The starting design is a nanobody of 119 residues, modelled against a glutaredoxin domain-containing protein from Methanothrix. Every structure and binding outcome described here is a computed prediction, not a measurement.

Target sequence: MMERRALPGQILREDKMRKNILYAKRDCENGKRLARLLERAKLKFEKRDLESNEAISQLKSLGICSITSPVLLMDDNPIRFLDSSCFRTIGDKDLLAMIR

Starting design: QVQLVESGGGLVQAGGTLKLSCAASGSISSIALMAWYRQAPGKQRELVASITDDGKMTYADSVKGRFTISKDNAENTLYLRMNSLKPEDTAVYYCKALQQEGRGYTLYWGQGTQVTVSS

Predicted starting complex, target first:
């Protein structure tokens, strides 16, 4: 089935839609698990590397100071996020319900 | 939803005192932490002080001994008493609430209140 519109993704970011951002270290198994879950569910998200100074600075500017991998940010109004402690207690079904 | 409204900012001479207030309203029973942040022109927003729902307080090194965070649970109001103010304390001060309702976190910010400390 053809999309009605195919545009360069970088230019037409969903400015009025919620953006999901996954912050994780490269070798984080929980980060990889979450990325695969989001991909299987066909949920759009952007990955950022928690080992970068830019990603750490972004999270700190939002007031997220206890930074452990992974963090899923739902850049909504208000901003929501899940940190590493949430992923140990939330099953995949419930996690997807929170994101959707 | 939680709404945060700051007040109490203004112009004060160095060595002076101000008390900031942040009134919280809405679904406030699930707030796990409240905090004061500040942002000076050209700088990143930085933590000033925080208080958890069980009363644990944290202060930035630059304000220890001068600033006191407190919360009135009956009135759902966060306070910052600022003593011995210095020009470097000049900033917009923001109230933050971290809400947790079992499945994750929601961040709320107030609109900020200006504090200006003159020499």

Residues are numbered sequentially along each chain, not by an antibody scheme. The binder engages mainly through its CDR3 loop, which lies alongside a strand of the target. Binder Tyr105 and Leu107 form backbone hydrogen bonds with target Phe81 and Ile79, respectively. Both side chains, together with binder Leu98, gather around Phe81, and Leu107 also touches target Ile64 and Ile79. Binder Thr106 rests on target Pro78 and Arg80, Tyr108 on target Pro78, and Arg103 on target Met98. Binder Lys96 hydrogen bonds to the backbone of target Gly63, while the framework residues Tyr37 and Trp109 meet target Gly63 and Leu62. Each candidate is made from, and compared with, the best design so far, called the reference.

The first candidate combines G104S and Y105E: a far worse binder, as predicted. In the reference, binder Gly104 only grazes target Phe81, Leu82 and Met98, while Tyr105 lies against target Phe81 and Asp83. The candidate cannot be placed reliably on the target, so its contacts are unknown. Glutamate removes an aromatic ring and would bring a negative charge near Asp83, a plausible penalty, but its effect cannot be separated from that of the serine. Neither substitution is kept.

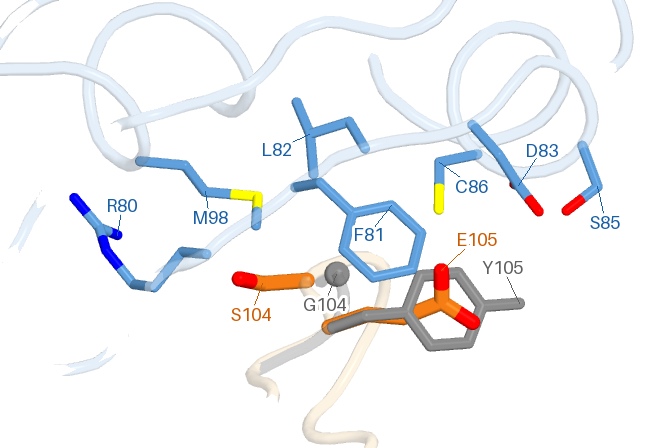
G104S and Y105E laid onto the earlier design's pose, with old side chains in gray, new ones in orange, and target residues including Phe81, Leu82, Asp83 and Met98 in blue. Dashes in these pictures mark polar contacts in a single prediction; a bond that most other predictions lack is treated as absent in the text.

According to the prediction, G104L makes the binder better at holding the target. Glycine has no side chain to offer, whereas leucine reaches target Arg80 and Leu82. The gain probably comes from covering nonpolar surface on the target strand, to which even arginine contributes through its hydrocarbon stem. This candidate becomes the reference.

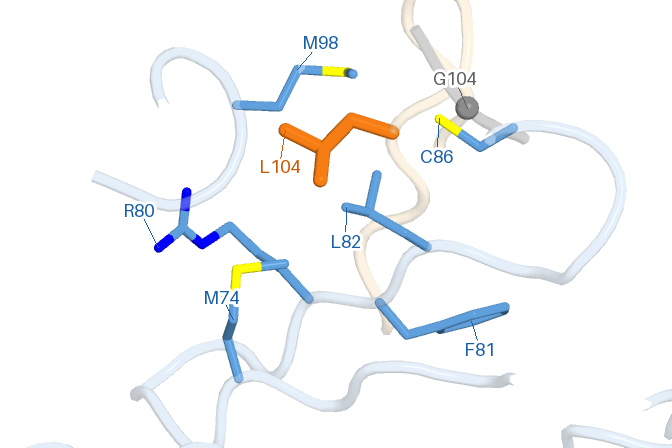
G104L beside target Met74, Arg80, Phe81, Leu82 and Met98.

The modelled grip of the Y108K variant on the target loosens sharply. Binder Tyr108 rests against target Pro78, and with lysine in its place no dependable binding arrangement emerges. An aromatic face is a good partner for a proline ring, and a flexible, charged chain is presumably a poor replacement. Tyr108 stays.

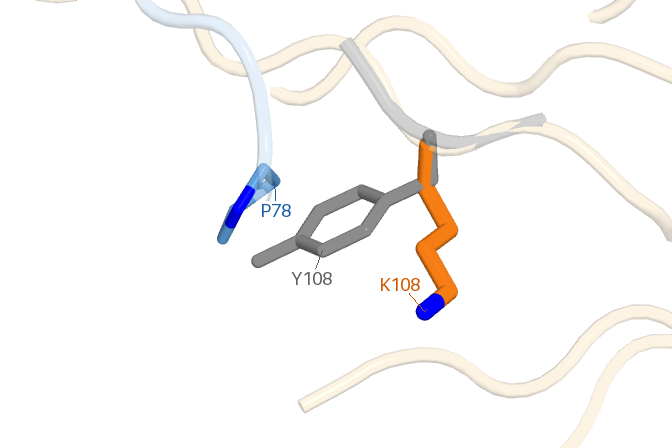
Y108K beside target Pro78.

Relative to the reference, R103F makes the predicted interaction with the target stronger. In the current reference, binder Arg103 touches target Cys86 and hydrogen bonds to Thr89 and the backbone of Ser85. Phenylalanine gives up both bonds and settles against target Ser85, Cys86, Ile90 and Met98. This patch is largely nonpolar, so burying it may be worth more than hydrogen bonds that water can also supply. R103F joins G104L in the reference.

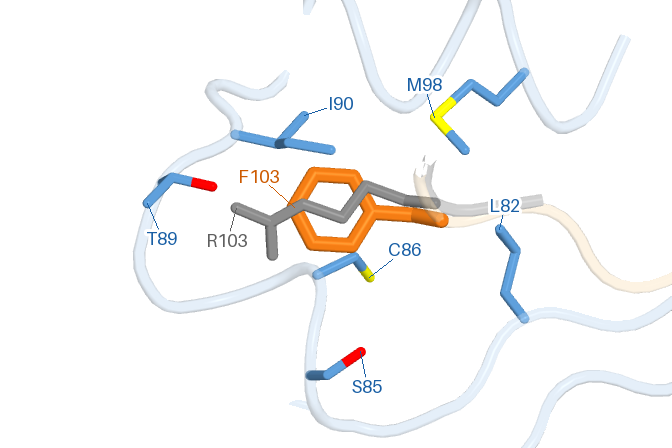
R103F among target Ser85, Cys86, Thr89, Ile90 and Met98.

Y105V gives a worse binder in the prediction. Valine retains both the backbone hydrogen bond and the side-chain contact with target Phe81, but two neighboring contacts disappear: binder Leu98 with target Phe81, and binder Leu107 with target Ile64. A short, branched side chain may support this cluster less well than tyrosine does. The substitution is dropped.

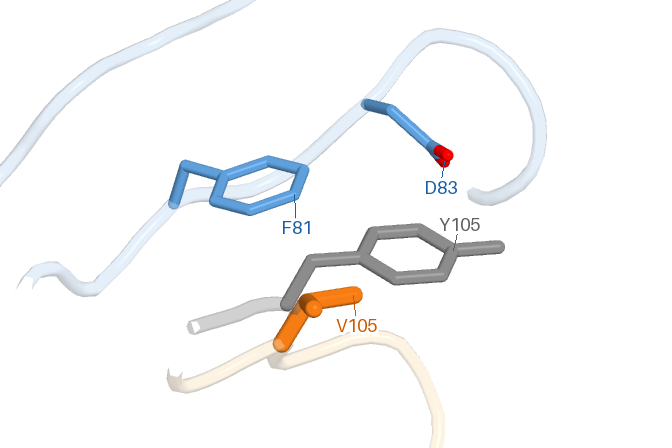
Y105V beside target Phe81 and Asp83.

By the same calculation, Y105W leaves the binder about as good at holding the target as before. Tryptophan preserves the backbone bond and packing with target Phe81 and adds a hydrogen bond to target Asp83, while binder Leu107 loses touch with target Ile64. The gain and the loss may roughly cancel. The reference keeps Tyr105.

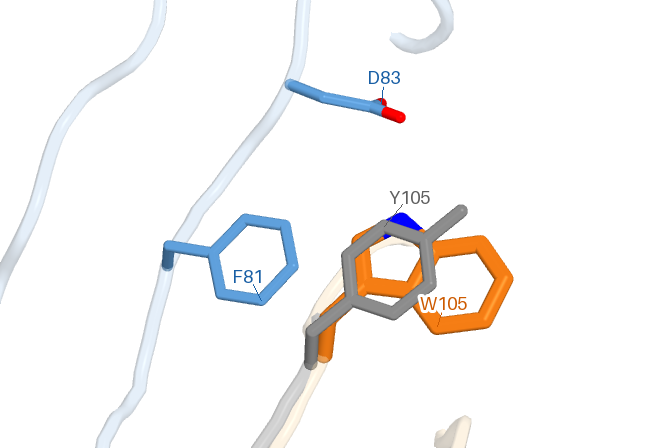
Y105W beside target Phe81 and Asp83.

With Y105F and L107P together, the predicted grip loosens greatly. The candidate has no well-defined position on the target, so the explanation must come from the old contacts. Phenylalanine removes only the hydroxyl of binder Tyr105. Proline, however, lacks the amide hydrogen used in strand pairing, and it replaces a leucine that bonds to the backbone of target Ile79 and touches Ile64, Ile79 and Phe81. Proline is the likelier cause on chemical grounds, although the pair does not isolate it. Both are discarded.

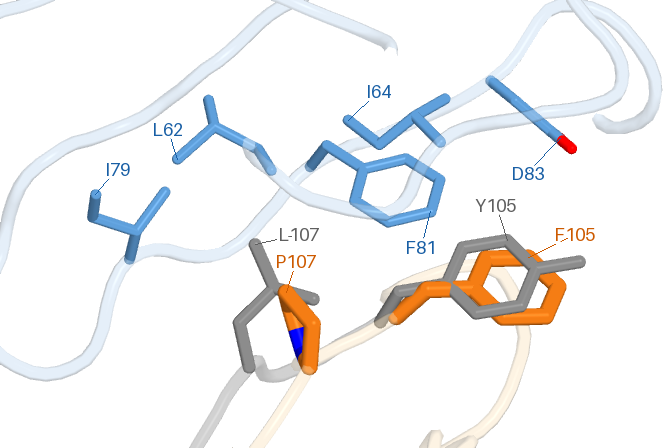
Y105F and L107P with target Leu62, Ile64, Ile79, Phe81 and Asp83.

Compared with the reference, L104Y makes the computed interaction weaker. Binder Leu104 at this stage leans on target Arg80. Tyrosine keeps that contact, extends to target Met74, Leu82 and Met98, and hydrogen bonds to the Met98 backbone. These additions do not explain the decline. One clue is that binder Leu107 parts from target Ile64, so accommodating the larger ring may disturb the loop elsewhere. Leu104 is retained.

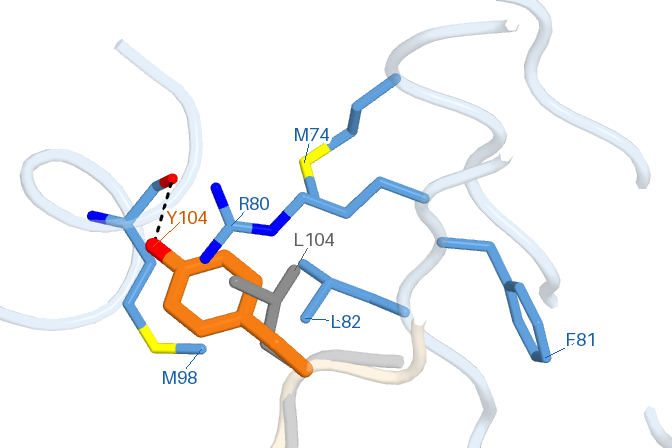
L104Y among target Met74, Arg80, Leu82 and Met98.

Pairing L104F with L107P yields a far worse predicted binder. No credible complex is found to replace the one in which binder Leu104 meets target Arg80 and Leu107 pairs with target Ile79. Both candidates containing Pro107 have now behaved alike, which strengthens the suspicion that proline breaks the strand pairing, although the ring at position 104 may contribute. The reference is unchanged.

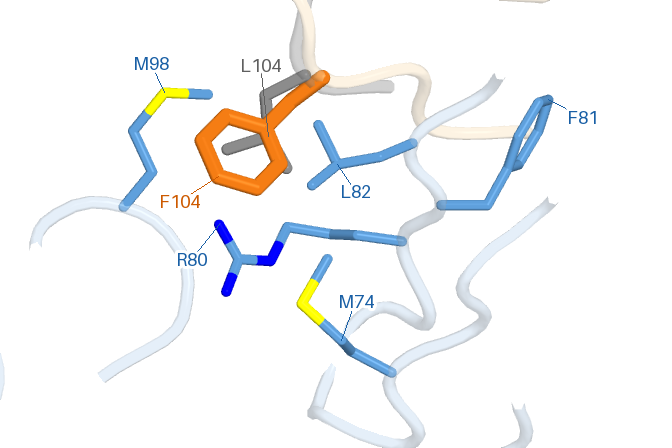
L104F with target Met74, Arg80, Phe81, Leu82 and Met98.

According to the prediction, L98W makes the binder much worse at holding the target. Binder Leu98 touches target Phe81, and tryptophan keeps this contact while also reaching target Ile64. The contacts alone do not account for the loss. The bulky indole may fit poorly in a space shared with other side chains around Phe81, and leucine remains in the reference.

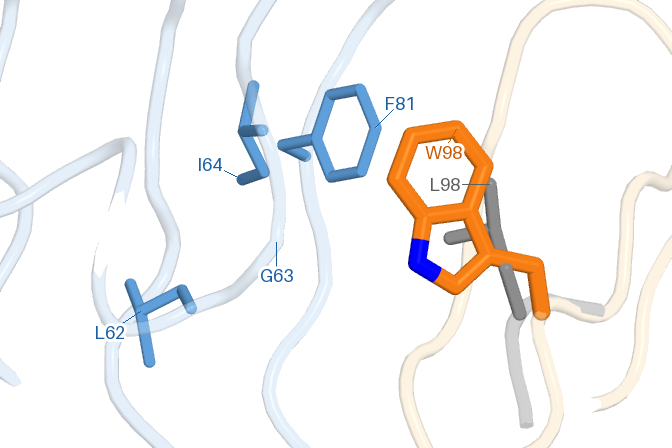
L98W near target Leu62, Gly63, Ile64 and Phe81.

The computed grip of the variant carrying F103I and Y105W neither tightens nor loosens appreciably. Binder Ile103 covers target Cys86, Ile90 and Met98 as phenylalanine did, exchanging Ser85 for Leu82. Binder Trp105 keeps its interactions with target Phe81 and both touches and hydrogen bonds to Asp83, while Leu107 again loses target Ile64. Since Y105W alone changes little, position 103 appears to accept an aliphatic side chain as well as an aromatic one. Neither substitution is adopted.

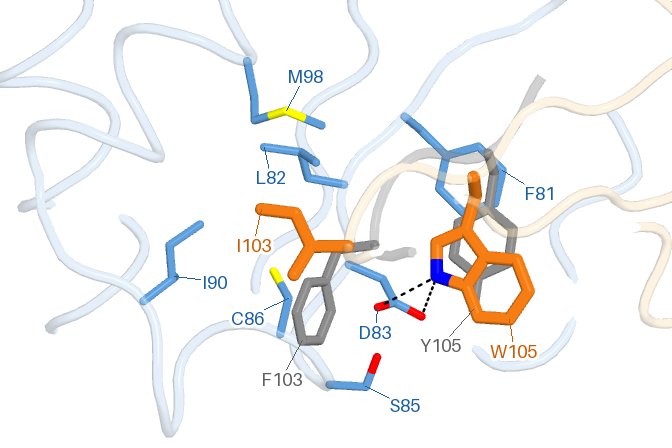
F103I and Y105W with target Phe81, Leu82, Asp83, Cys86, Ile90 and Met98.

Relative to the reference, L98F with Y105F makes the predicted interaction far weaker. Both new rings contact target Phe81, and binder Phe105 keeps the backbone bond and also touches target Asp83, so no missing contact explains the result. Taken with L98W, it suggests that binder position 98 accommodates aromatic rings poorly, though a contribution from Y105F cannot be excluded. The candidate is set aside.

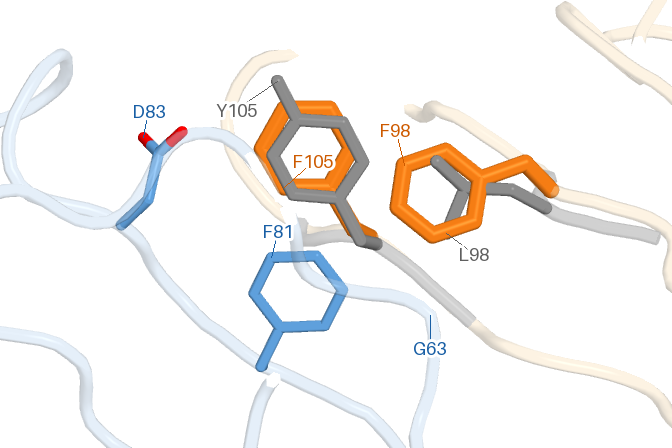
L98F and Y105F near target Gly63, Phe81 and Asp83.

L98F combined with L104S: a far worse binder in the calculation. The two binder leucines formerly met target Phe81 and Arg80, respectively, and the candidate's placement is too uncertain for new contacts to be read. Serine would give up the nonpolar reach of Leu104, while phenylalanine may crowd position 98. Either or both could be responsible, and both leucines stay.

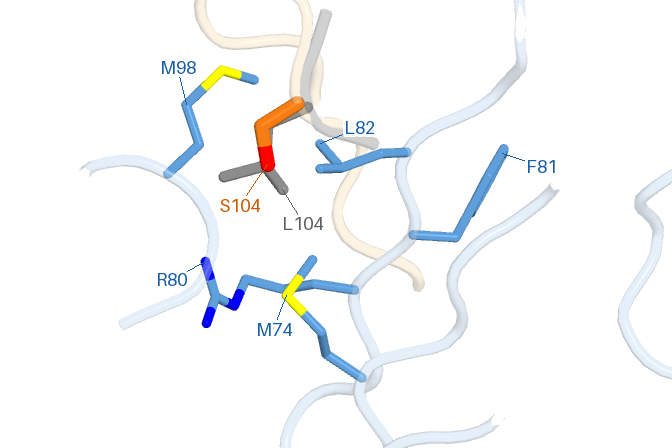
L104S with target Met74, Arg80, Phe81, Leu82 and Met98.

L107T is predicted to make the binder much worse at holding the target. Threonine still forms the backbone hydrogen bond with target Ile79, but the packing that leucine provided against target Ile64, Ile79 and Phe81 is gone. This candidate separates the two roles of the residue: backbone pairing seems insufficient unless a hydrophobic side chain also fills the adjoining space. Threonine is not carried forward.

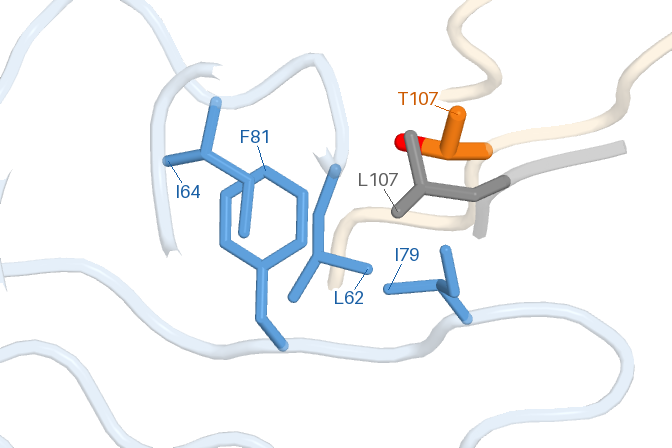
L107T among target Leu62, Ile64, Ile79 and Phe81.

The expected grip of the T106I variant stays about the same. Isoleucine lies against target Pro78 and Arg80, just as binder Thr106 does. Both residues branch at the beta carbon and suit an extended strand, which may matter more here than polarity. The reference retains threonine.

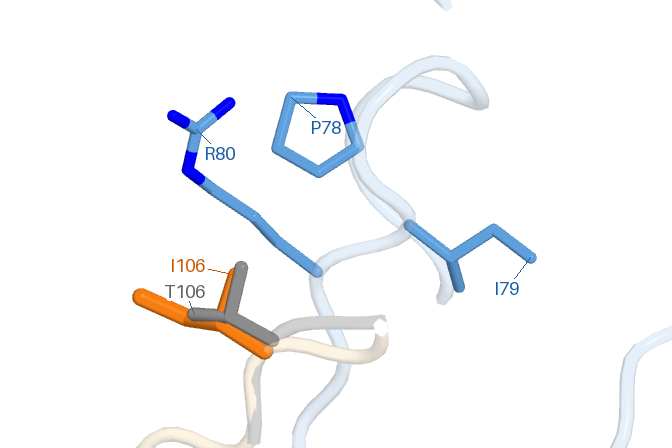
T106I beside target Pro78, Ile79 and Arg80.

Relative to the reference, Y105K with L107I makes the modelled interaction stronger. Binder Lys105 keeps the backbone bond and packing with target Phe81 and also lies against Asp83, forming a salt bridge with it. Binder Ile107 keeps the backbone bond and all the packing partners of leucine, and adds target Gly63. Nearby, binder Trp109 also gains contact with Gly63, and Leu104 shifts from target Arg80 to Met74. Charge pairing and closer packing are both plausible contributors, but neither substitution is tested alone. Both are carried forward.

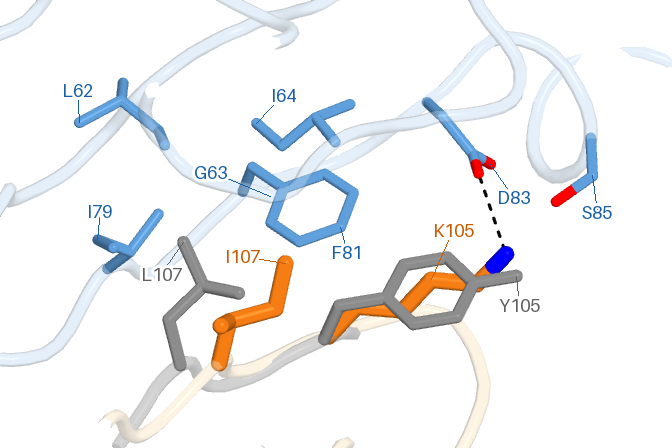
Y105K and L107I with target Gly63, Ile64, Ile79, Phe81 and Asp83.

This candidate is the best design overall. It carries R103F, G104L, Y105K and L107I, is predicted to bind far better than the starting design, and has a confidently modelled interface.

Final design: QVQLVESGGGLVQAGGTLKLSCAASGSISSIALMAWYRQAPGKQRELVASITDDGKMTYADSVKGRFTISKDNAENTLYLRMNSLKPEDTAVYYCKALQQEGFLKTIYWGQGTQVTVSS

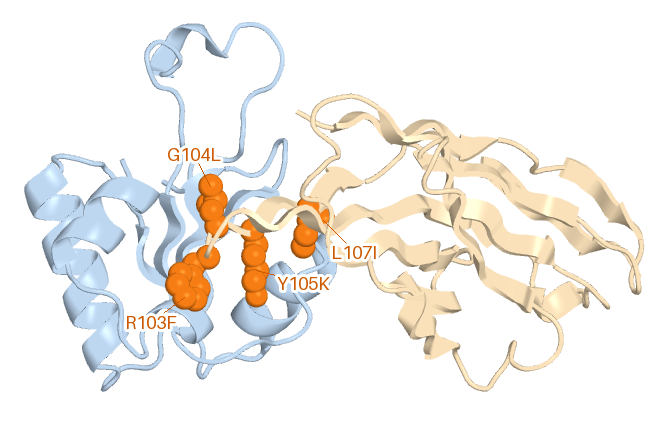
The final complex, with the target in pale blue, the binder in pale orange, and side chains that differ from the start as orange spheres.

The predictions favor a binder whose CDR3 pairs with the target strand, through backbone hydrogen bonds from positions 105 and 107 to target Phe81 and Ile79. Binder position 107 does best with leucine or isoleucine against target Ile64, Ile79 and Phe81. Position 105 suits a side chain long enough to lie along Phe81: tyrosine and tryptophan are comparable, and lysine, in company with Ile107, adds a salt bridge to target Asp83.

Around this core, the favored binder residues are a hydrophobic side chain at 103 for target Cys86, Ile90 and Met98, leucine at 104 near target Met74 and Arg80, leucine at 98 against target Phe81, and tyrosine at 108 against target Pro78. Position 106 accepts threonine or isoleucine. Binder Arg45, Trp109 and Lys96 complete the site with hydrogen bonds to the target backbone at Ser61, Leu62 and Gly63, though these binder positions are never varied.

The predictions disfavor threonine at 107, valine at 105, lysine at 108, tyrosine at 104 and tryptophan at 98. Proline at 107, phenylalanine at 98, serine at 104 and glutamate at 105 are also suspect, although they appear only in paired substitutions. At positions 98 and 104, larger rings touch more of the target yet weaken predicted binding, so the fit of a side chain appears to matter more than its reach.